Interviewer: The target is a transcriptional repressor from Alphaproteobacteria.

Target sequence: MKNEKEKAICCPPVIMAKNLRLTANQKMVYDILCQLDRSAGAYEILELLKKKGVNAAATVYRALNELQNKGLVRRILSTRTFVALKSPKEKSDESILLICQHCGEVSSINDNKLTEVFDQNIKQSGFQVSKYHLELMVSCDGCTKHL

Starting minibinder sequence: MSKEEKLEKLAEKLAKALQEYFKREGKNVSFELLFGFITKKDFLIFKRKKKKFKSAGSPEAKLFLYLEEN

Modelled complex:
Amino acid sequence: MKNEKEKAICCPPVIMAKNLRLTANQKMVYDILCQLDRSAGAYEILELLKKKGVNAAATVYRALNELQNKGLVRRILSTRTFVALKSPKEKSDESILLICQHCGEVSSINDNKLTEVFDQNIKQSGFQVSKYHLELMVSCDGCTKHL
Amino acid sequence: MSKEEKLEKLAEKLAKALQEYFKREGKNVSFELLFGFITKKDFLIFKRKKKKFKSAGSPEAKLFLYLEEN
């Protein structure tokens, strides 16, 4: 079952390691995002949750906000979508995201030297920045085979 | 220098650094740059910049830079 540890998570290691408690709605939203293995918008998540009795978009947005605060979900600003963080090694706000413009598959660049260059340039820019977001819209290998 | 011009120059510097990163990975990438500020209301101001970092025959990617100010 080693091939399924990234996709079939009932209790992700981050939740267990940090003793996080999720409401029923938060767990349902998080589980959907984990199973999708891509980014998804709030209305897509709502459509998938209607089968489980969740009919209000506000419930989904509230759950997504709480999951972001707990470090379990990352918001993608350029597409207005969300992606689950499935591993304790993933950080919610320190990586450059790559988003496939065709299928919505999300990956990241985690390179300390690159991050240091970014941080230095932002510091030298004169902007007083609390946070920056870098998102790169690309075509993934799977989608380029179909193009 | 205007605030928008400063952000454009920053975006160009980050795009160049990222292009050098991909070059070390054996990839030449051209960027269309989009950049803006995130406000309390999540209002984004996008500026579309013509391709400055194009390599011949390279696929174009869109690089979005958003800053949250203090």

Designer: Every structure here, and every gain, loss or tie, is computed rather than measured.

Interviewer: What happens with Y66Q in the binder?

Designer: It is predicted to bind worse than the starting sequence, which remains the working design. Y66, on the binder's third strand, lies against target L77, S78 and H133, and forms a backbone hydrogen bond with H133. Glutamine keeps none of this, and the binder settles in a different position. The ring may help hold the strand in place.

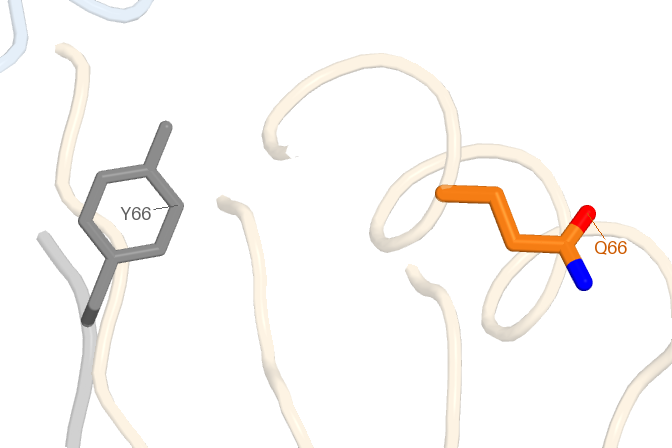
Y66Q, with the old binder overlaid on the new pose and no target residue near enough to draw; close-ups show old side chains gray, new ones orange and target residues blue. Only one of the repeated predictions is pictured each time, with dashes for its possible hydrogen bonds; the description keeps to bonds found in a majority of the models.

Interviewer: And K13F+Y66K?

Designer: Predicted affinity falls sharply. F13, on the first helix, adds target V117 to the lysine's contact with N121, but K66 loses its hold and the binder moves again. The substitutions are not tested separately, though the resemblance to Y66Q points toward the missing ring.

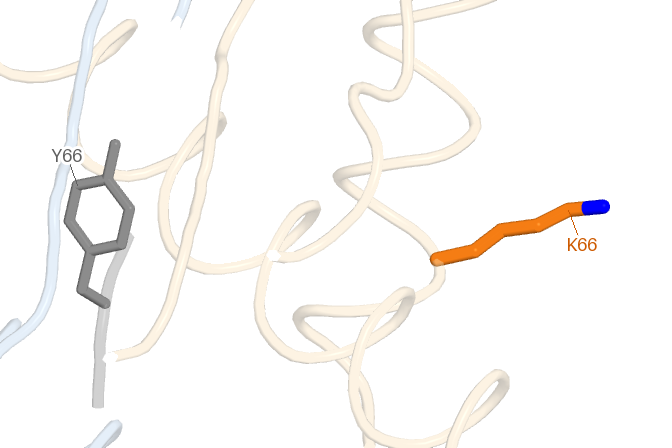
Y66K, with the old binder overlaid on the new pose and no target residue within drawing range.

Interviewer: What about N70L, at the binder's tail?

Designer: It underperforms in silico. N70 touches target Q128 and S130 and hydrogen-bonds to the backbone of each. Leucine makes no lasting contact, and the binder is repositioned. A polar residue may be better suited to securing this end of the strand.

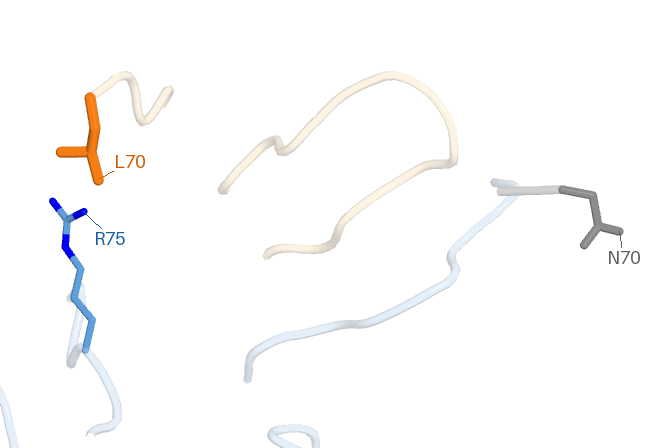
N70L, with the old binder overlaid on the new pose and target R75 drawn.

Interviewer: How does K6L+E68S fare?

Designer: The pair is predicted to destabilize the complex. On the first helix, L6 touches target F127 just as the lysine does. On the third strand, S68 preserves the backbone bonds to target S130 and K131, but loses glutamate's contact and hydrogen bond with H133. The shorter reach could matter, although neither substitution is isolated.

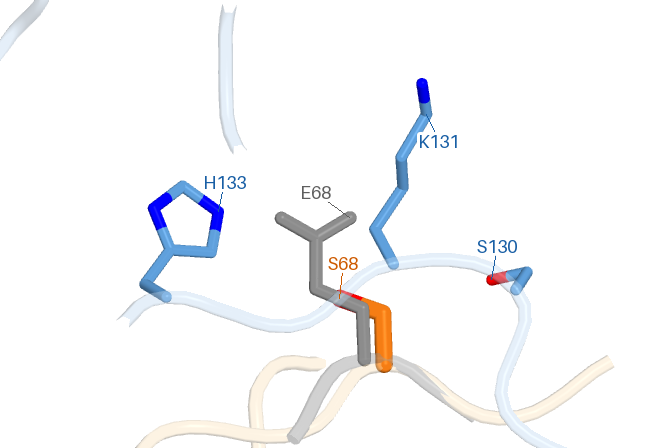
E68S beside target S130, K131 and H133.

Interviewer: What does L10H+F37Y do?

Designer: It is computed to be strongly unfavorable. L10, on the first helix, sits against target N121, I122, S125 and F127. Histidine hydrogen-bonds to N121 but gives up I122 and F127. On the first strand, position 37 also loses target F127 on becoming tyrosine. Both substitutions add polarity at a hydrophobic patch, and the new hydrogen bonding apparently cannot compensate.

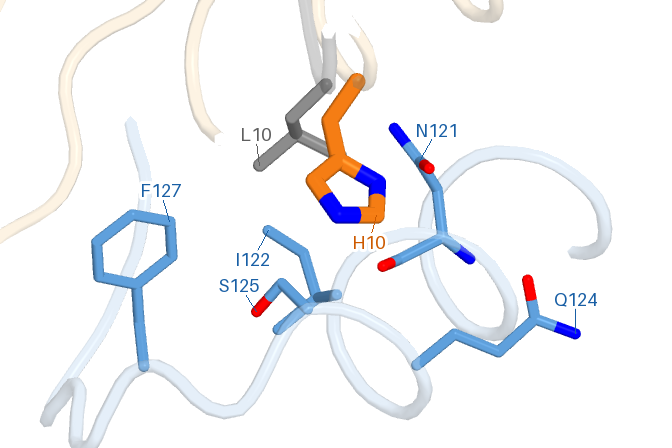
L10H among target N121, I122, Q124, S125 and F127.

Interviewer: And E69L?

Designer: Predicted affinity rises, and this becomes the working design. At the end of the third strand, E69 only grazes target residues F127 through S130, whereas leucine rests against F127. Placing a nonpolar side chain beside that ring probably buries hydrophobic surface without the cost of stripping water from a charge. Binder A17 also picks up target F118, and binder D42 picks up L77.

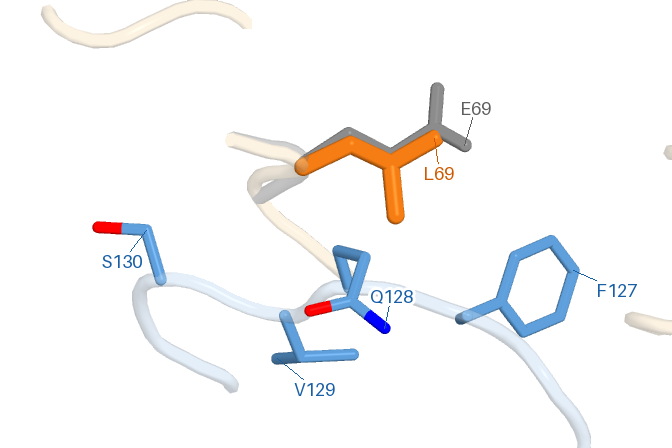
E69L next to target F127, Q128, V129 and S130.

Interviewer: What comes of L10A+N70A?

Designer: It is predicted to bind worse than the working design. A10 touches target F118 and N121 but loses I122, S125 and F127. A70 retains the backbone bond to target Q128 while letting go of S130. Both side chains shrink, so poorer filling of the interface is plausible, with the blame undivided.

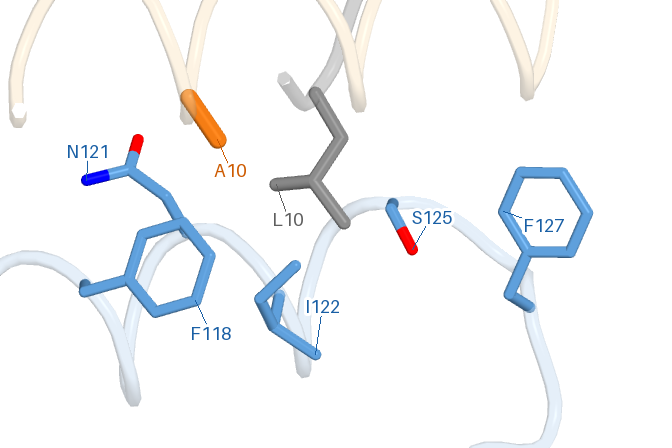
L10A with target F118, N121, I122, S125 and F127.

Interviewer: What about F64Y?

Designer: Predicted affinity is essentially unchanged, so F64 stays. Either ring on the third strand lies against target S78, E135 and M137, with the same backbone bond to E135. The hydroxyl seems tolerated but finds no new partner.

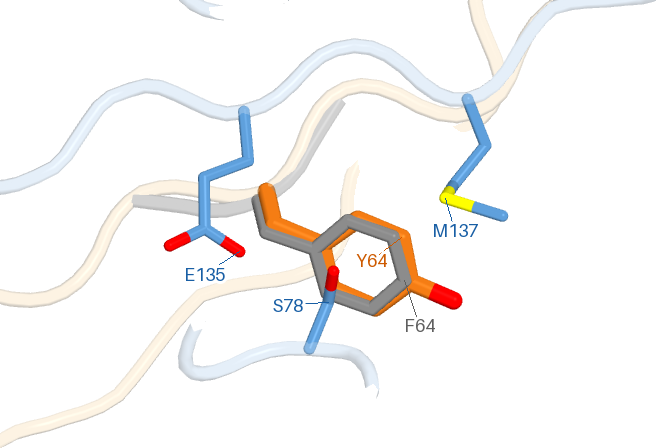
F64Y against target S78, E135 and M137.

Interviewer: And L10M+L63F?

Designer: It performs about equally in silico and is not adopted. M10 keeps target I122 and F127 but loses N121 and S125. F63, on the third strand, adds target L134 to the existing L136 contact. These hydrophobic exchanges may each be harmless, or they may offset one another.

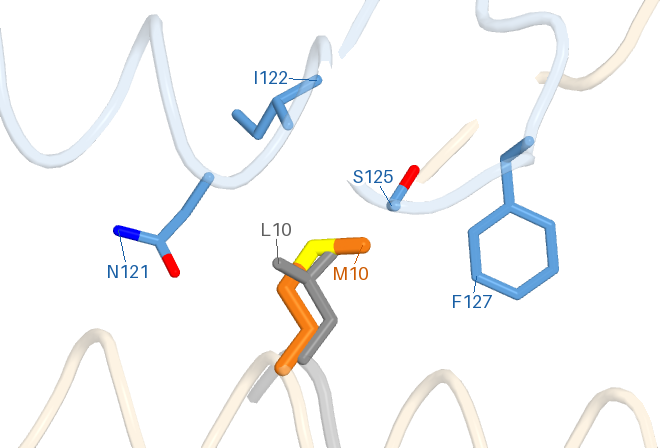
L10M near target N121, I122, S125 and F127.

Interviewer: How does A61L+L63M do?

Designer: It is predicted to stabilize the complex, and both substitutions join E69L in the working design. On the third strand, position 61 trades target L136 for V138, while M63 spans L134 and L136. Binder L18 gains target F118, L134 and L136, though some contacts disappear, including binder F22 with target I109. The hydrophobic side chains probably fit together better around the target's strand, but neither substitution can take sole credit.

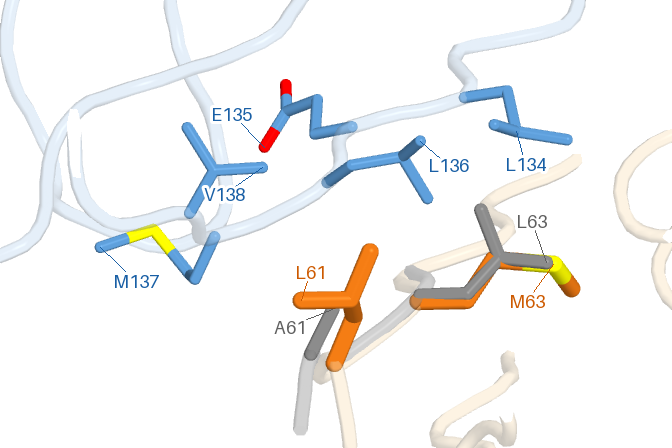
L63M and A61L along target L134, E135, L136, M137 and V138.

Interviewer: What happens with K6R+K62R?

Designer: The computed effect is neutral, and both lysines stay. R6 still touches target F127 and adds hydrogen bonds to the backbone of S125 and G126. R62, on the third strand, reproduces the lysine's side-chain contact and backbone bond with target M137.

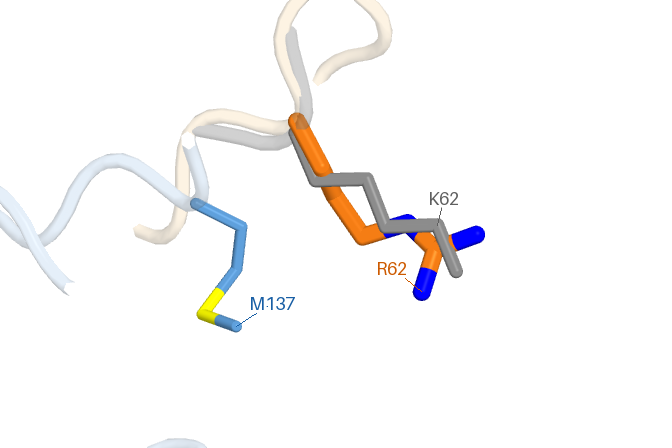
K62R beside target M137.

Interviewer: And D42Y?

Designer: This substitution is computed to be unfavorable. From a binder loop, D42 forms a salt bridge with target R75 and touches L77. Tyrosine engages neither, suggesting that this spot benefits more from a complementary charge than from aromatic bulk.

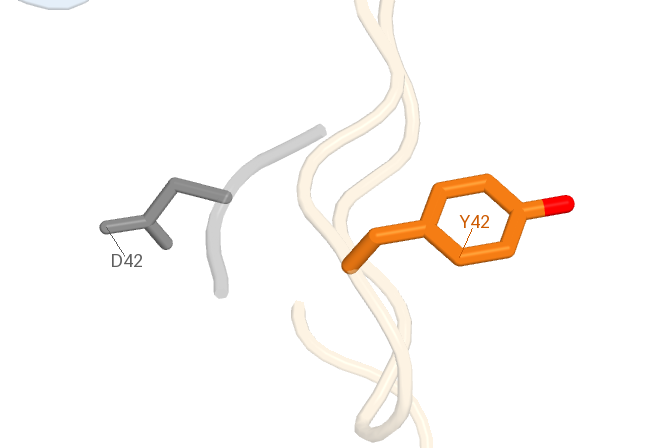
D42Y, with the old binder overlaid on the new pose and no target residue close enough to show.

Interviewer: What about Y66W?

Designer: It ties with the working design in silico, so tyrosine remains. Tryptophan maintains the contacts with target L77 and H133, including the backbone bond. Taken with the glutamine and lysine variants, this suggests that an aromatic face matters more than the particular ring.

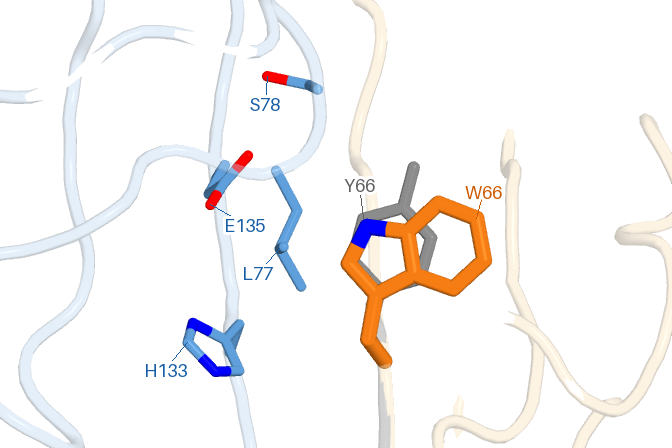
Y66W with target L77, S78, H133 and E135.

Interviewer: What does F22W+R24K give?

Designer: Predicted affinity falls. On the first helix, W22 touches target L136 as phenylalanine does, but K24 fails to keep arginine's salt bridge with target D111. Binder L14 and L18 also lose target L134. The cause could be the missing charge pair, the bulkier ring disturbing its neighbors, or both.

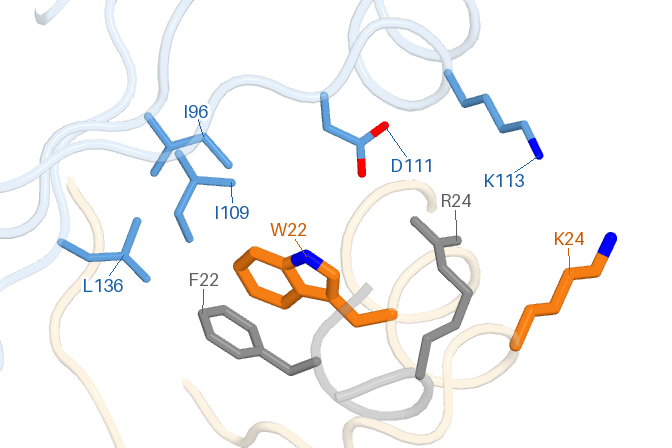
F22W and R24K with target I96, I109, D111, K113 and L136.

Interviewer: And L14W+L67F?

Designer: The combination underperforms in silico. W14, on the first helix, keeps target F118 and reaches N121, I122 and Y132, but loses L134. F67, on the third strand, keeps target V129 and Y132 but loses F127. Binder A17 and L18 also come away from target F118, so the larger rings may be disrupting a fit that suits leucines.

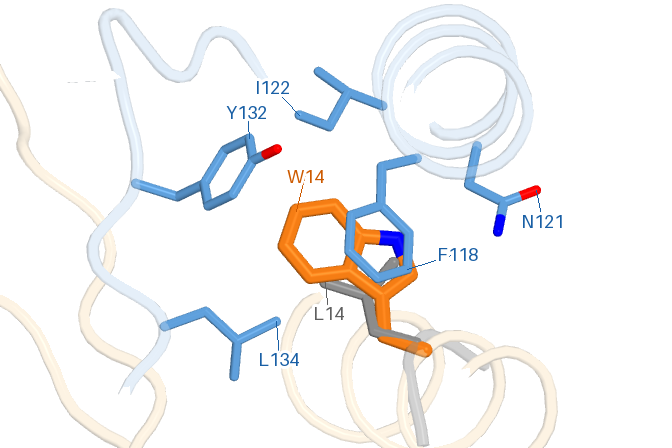
L14W among target F118, N121, I122, Y132 and L134.

Interviewer: What does K6R do alone?

Designer: It is predicted to bind about as well, and is not carried forward. Arginine again keeps target F127 and bonds to the backbone of S125 and G126, while binder L67 loses target V129. The added hydrogen bonds may simply replace ones made with water.

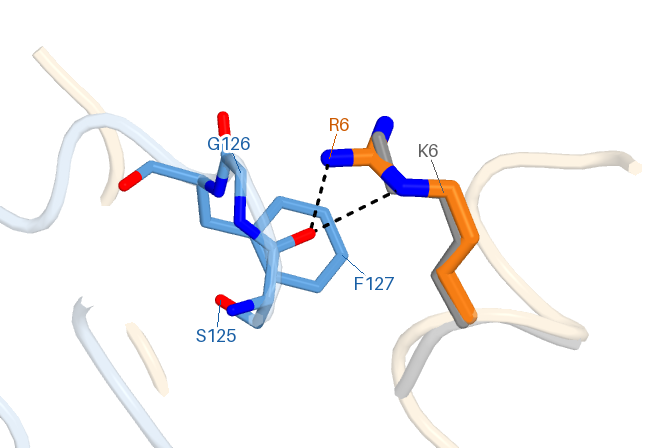
K6R near target S125, G126 and F127.

Interviewer: How about E60K?

Designer: Predicted affinity holds level, so E60 stays. Neither side chain at this third-strand position makes a persistent contact with the target, which probably explains the indifference to charge reversal.

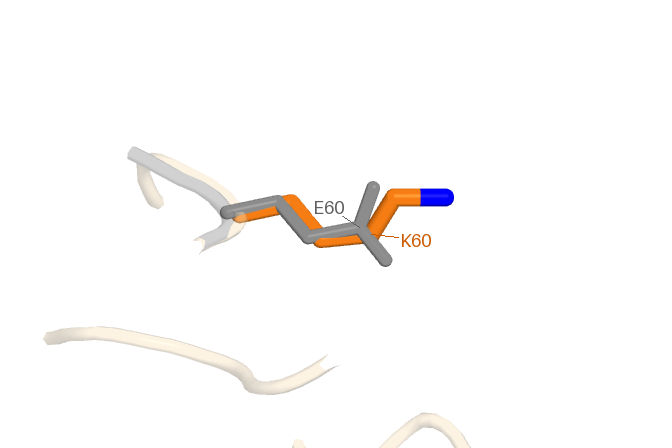
E60K, with no target residue near enough to appear.

Interviewer: And K62V+L65I?

Designer: This step is predicted to destabilize the complex severely. V62 retains the contact and backbone bond with target M137. Along the same strand, I65 rests on target L134, which leucine only brushes. Elsewhere, binder L14 and L18 lose L134, and binder R24 loses its salt bridge to target D111. Side chains branching close to the backbone might hinder the helix's fit, but the contacts do not really explain so large a drop.

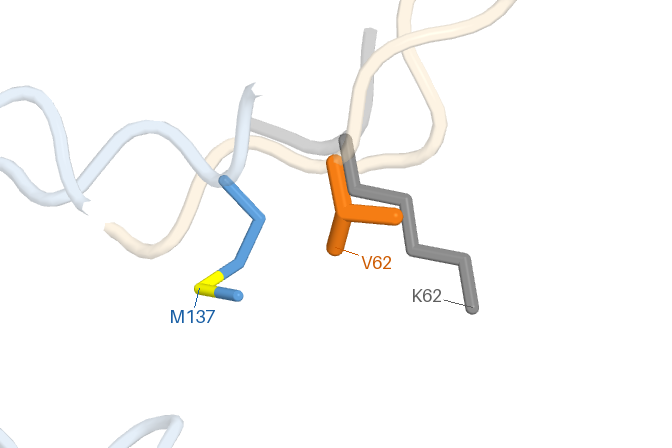
K62V next to target M137.

Interviewer: Which design comes out best overall?

Designer: The one carrying A61L+L63M+E69L, which is predicted to bind better than the start and has a confidently modelled interface.

Final sequence: MSKEEKLEKLAEKLAKALQEYFKREGKNVSFELLFGFITKKDFLIFKRKKKKFKSAGSPELKMFLYLELN

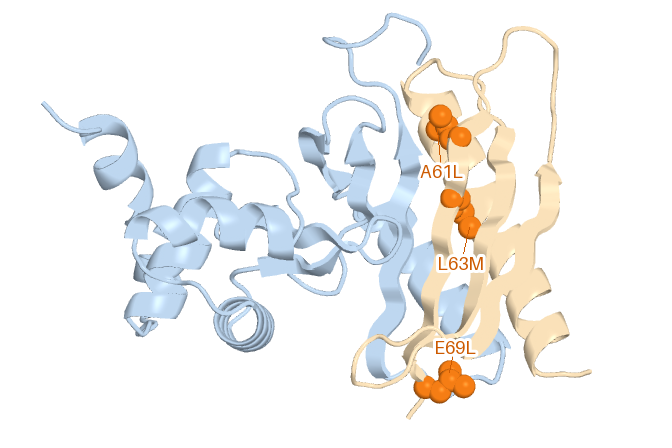
The final complex, with the target pale blue, the binder pale orange and the side chains that differ from the start as orange spheres.

Interviewer: What does this target want from a binder?

Designer: The predictions favor a strand paired with the target's through backbone hydrogen bonds, from binder positions 62, 64, 66 and 68 to target M137, E135, H133 and S130/K131, with N70 securing the end at Q128. Aromatic residues suit positions 64 and 66. Flexible hydrophobic residues suit 61 and 63, against target L134, L136 and V138, and leucine suits 69, beside F127.

Alongside, they favor a helix presenting leucine-sized side chains at 10, 14 and 18 to target F118, I122, L134 and L136. At the edges, binder D42 pairs with target R75, and binder R24 with target D111.

They disfavor losing the ring at 66, the acid at 42, or the asparagine at 70 in exchange for leucine. With less certainty, because the substitutions come in pairs, they discourage polar or tiny residues at 10, bulky rings at 14, 22 and 67, shortening E68 or R24, and K62V+L65I. Extra hydrogen bonds from position 6 bring no predicted gain; both improvements come from reshaping hydrophobic contact along the paired strand.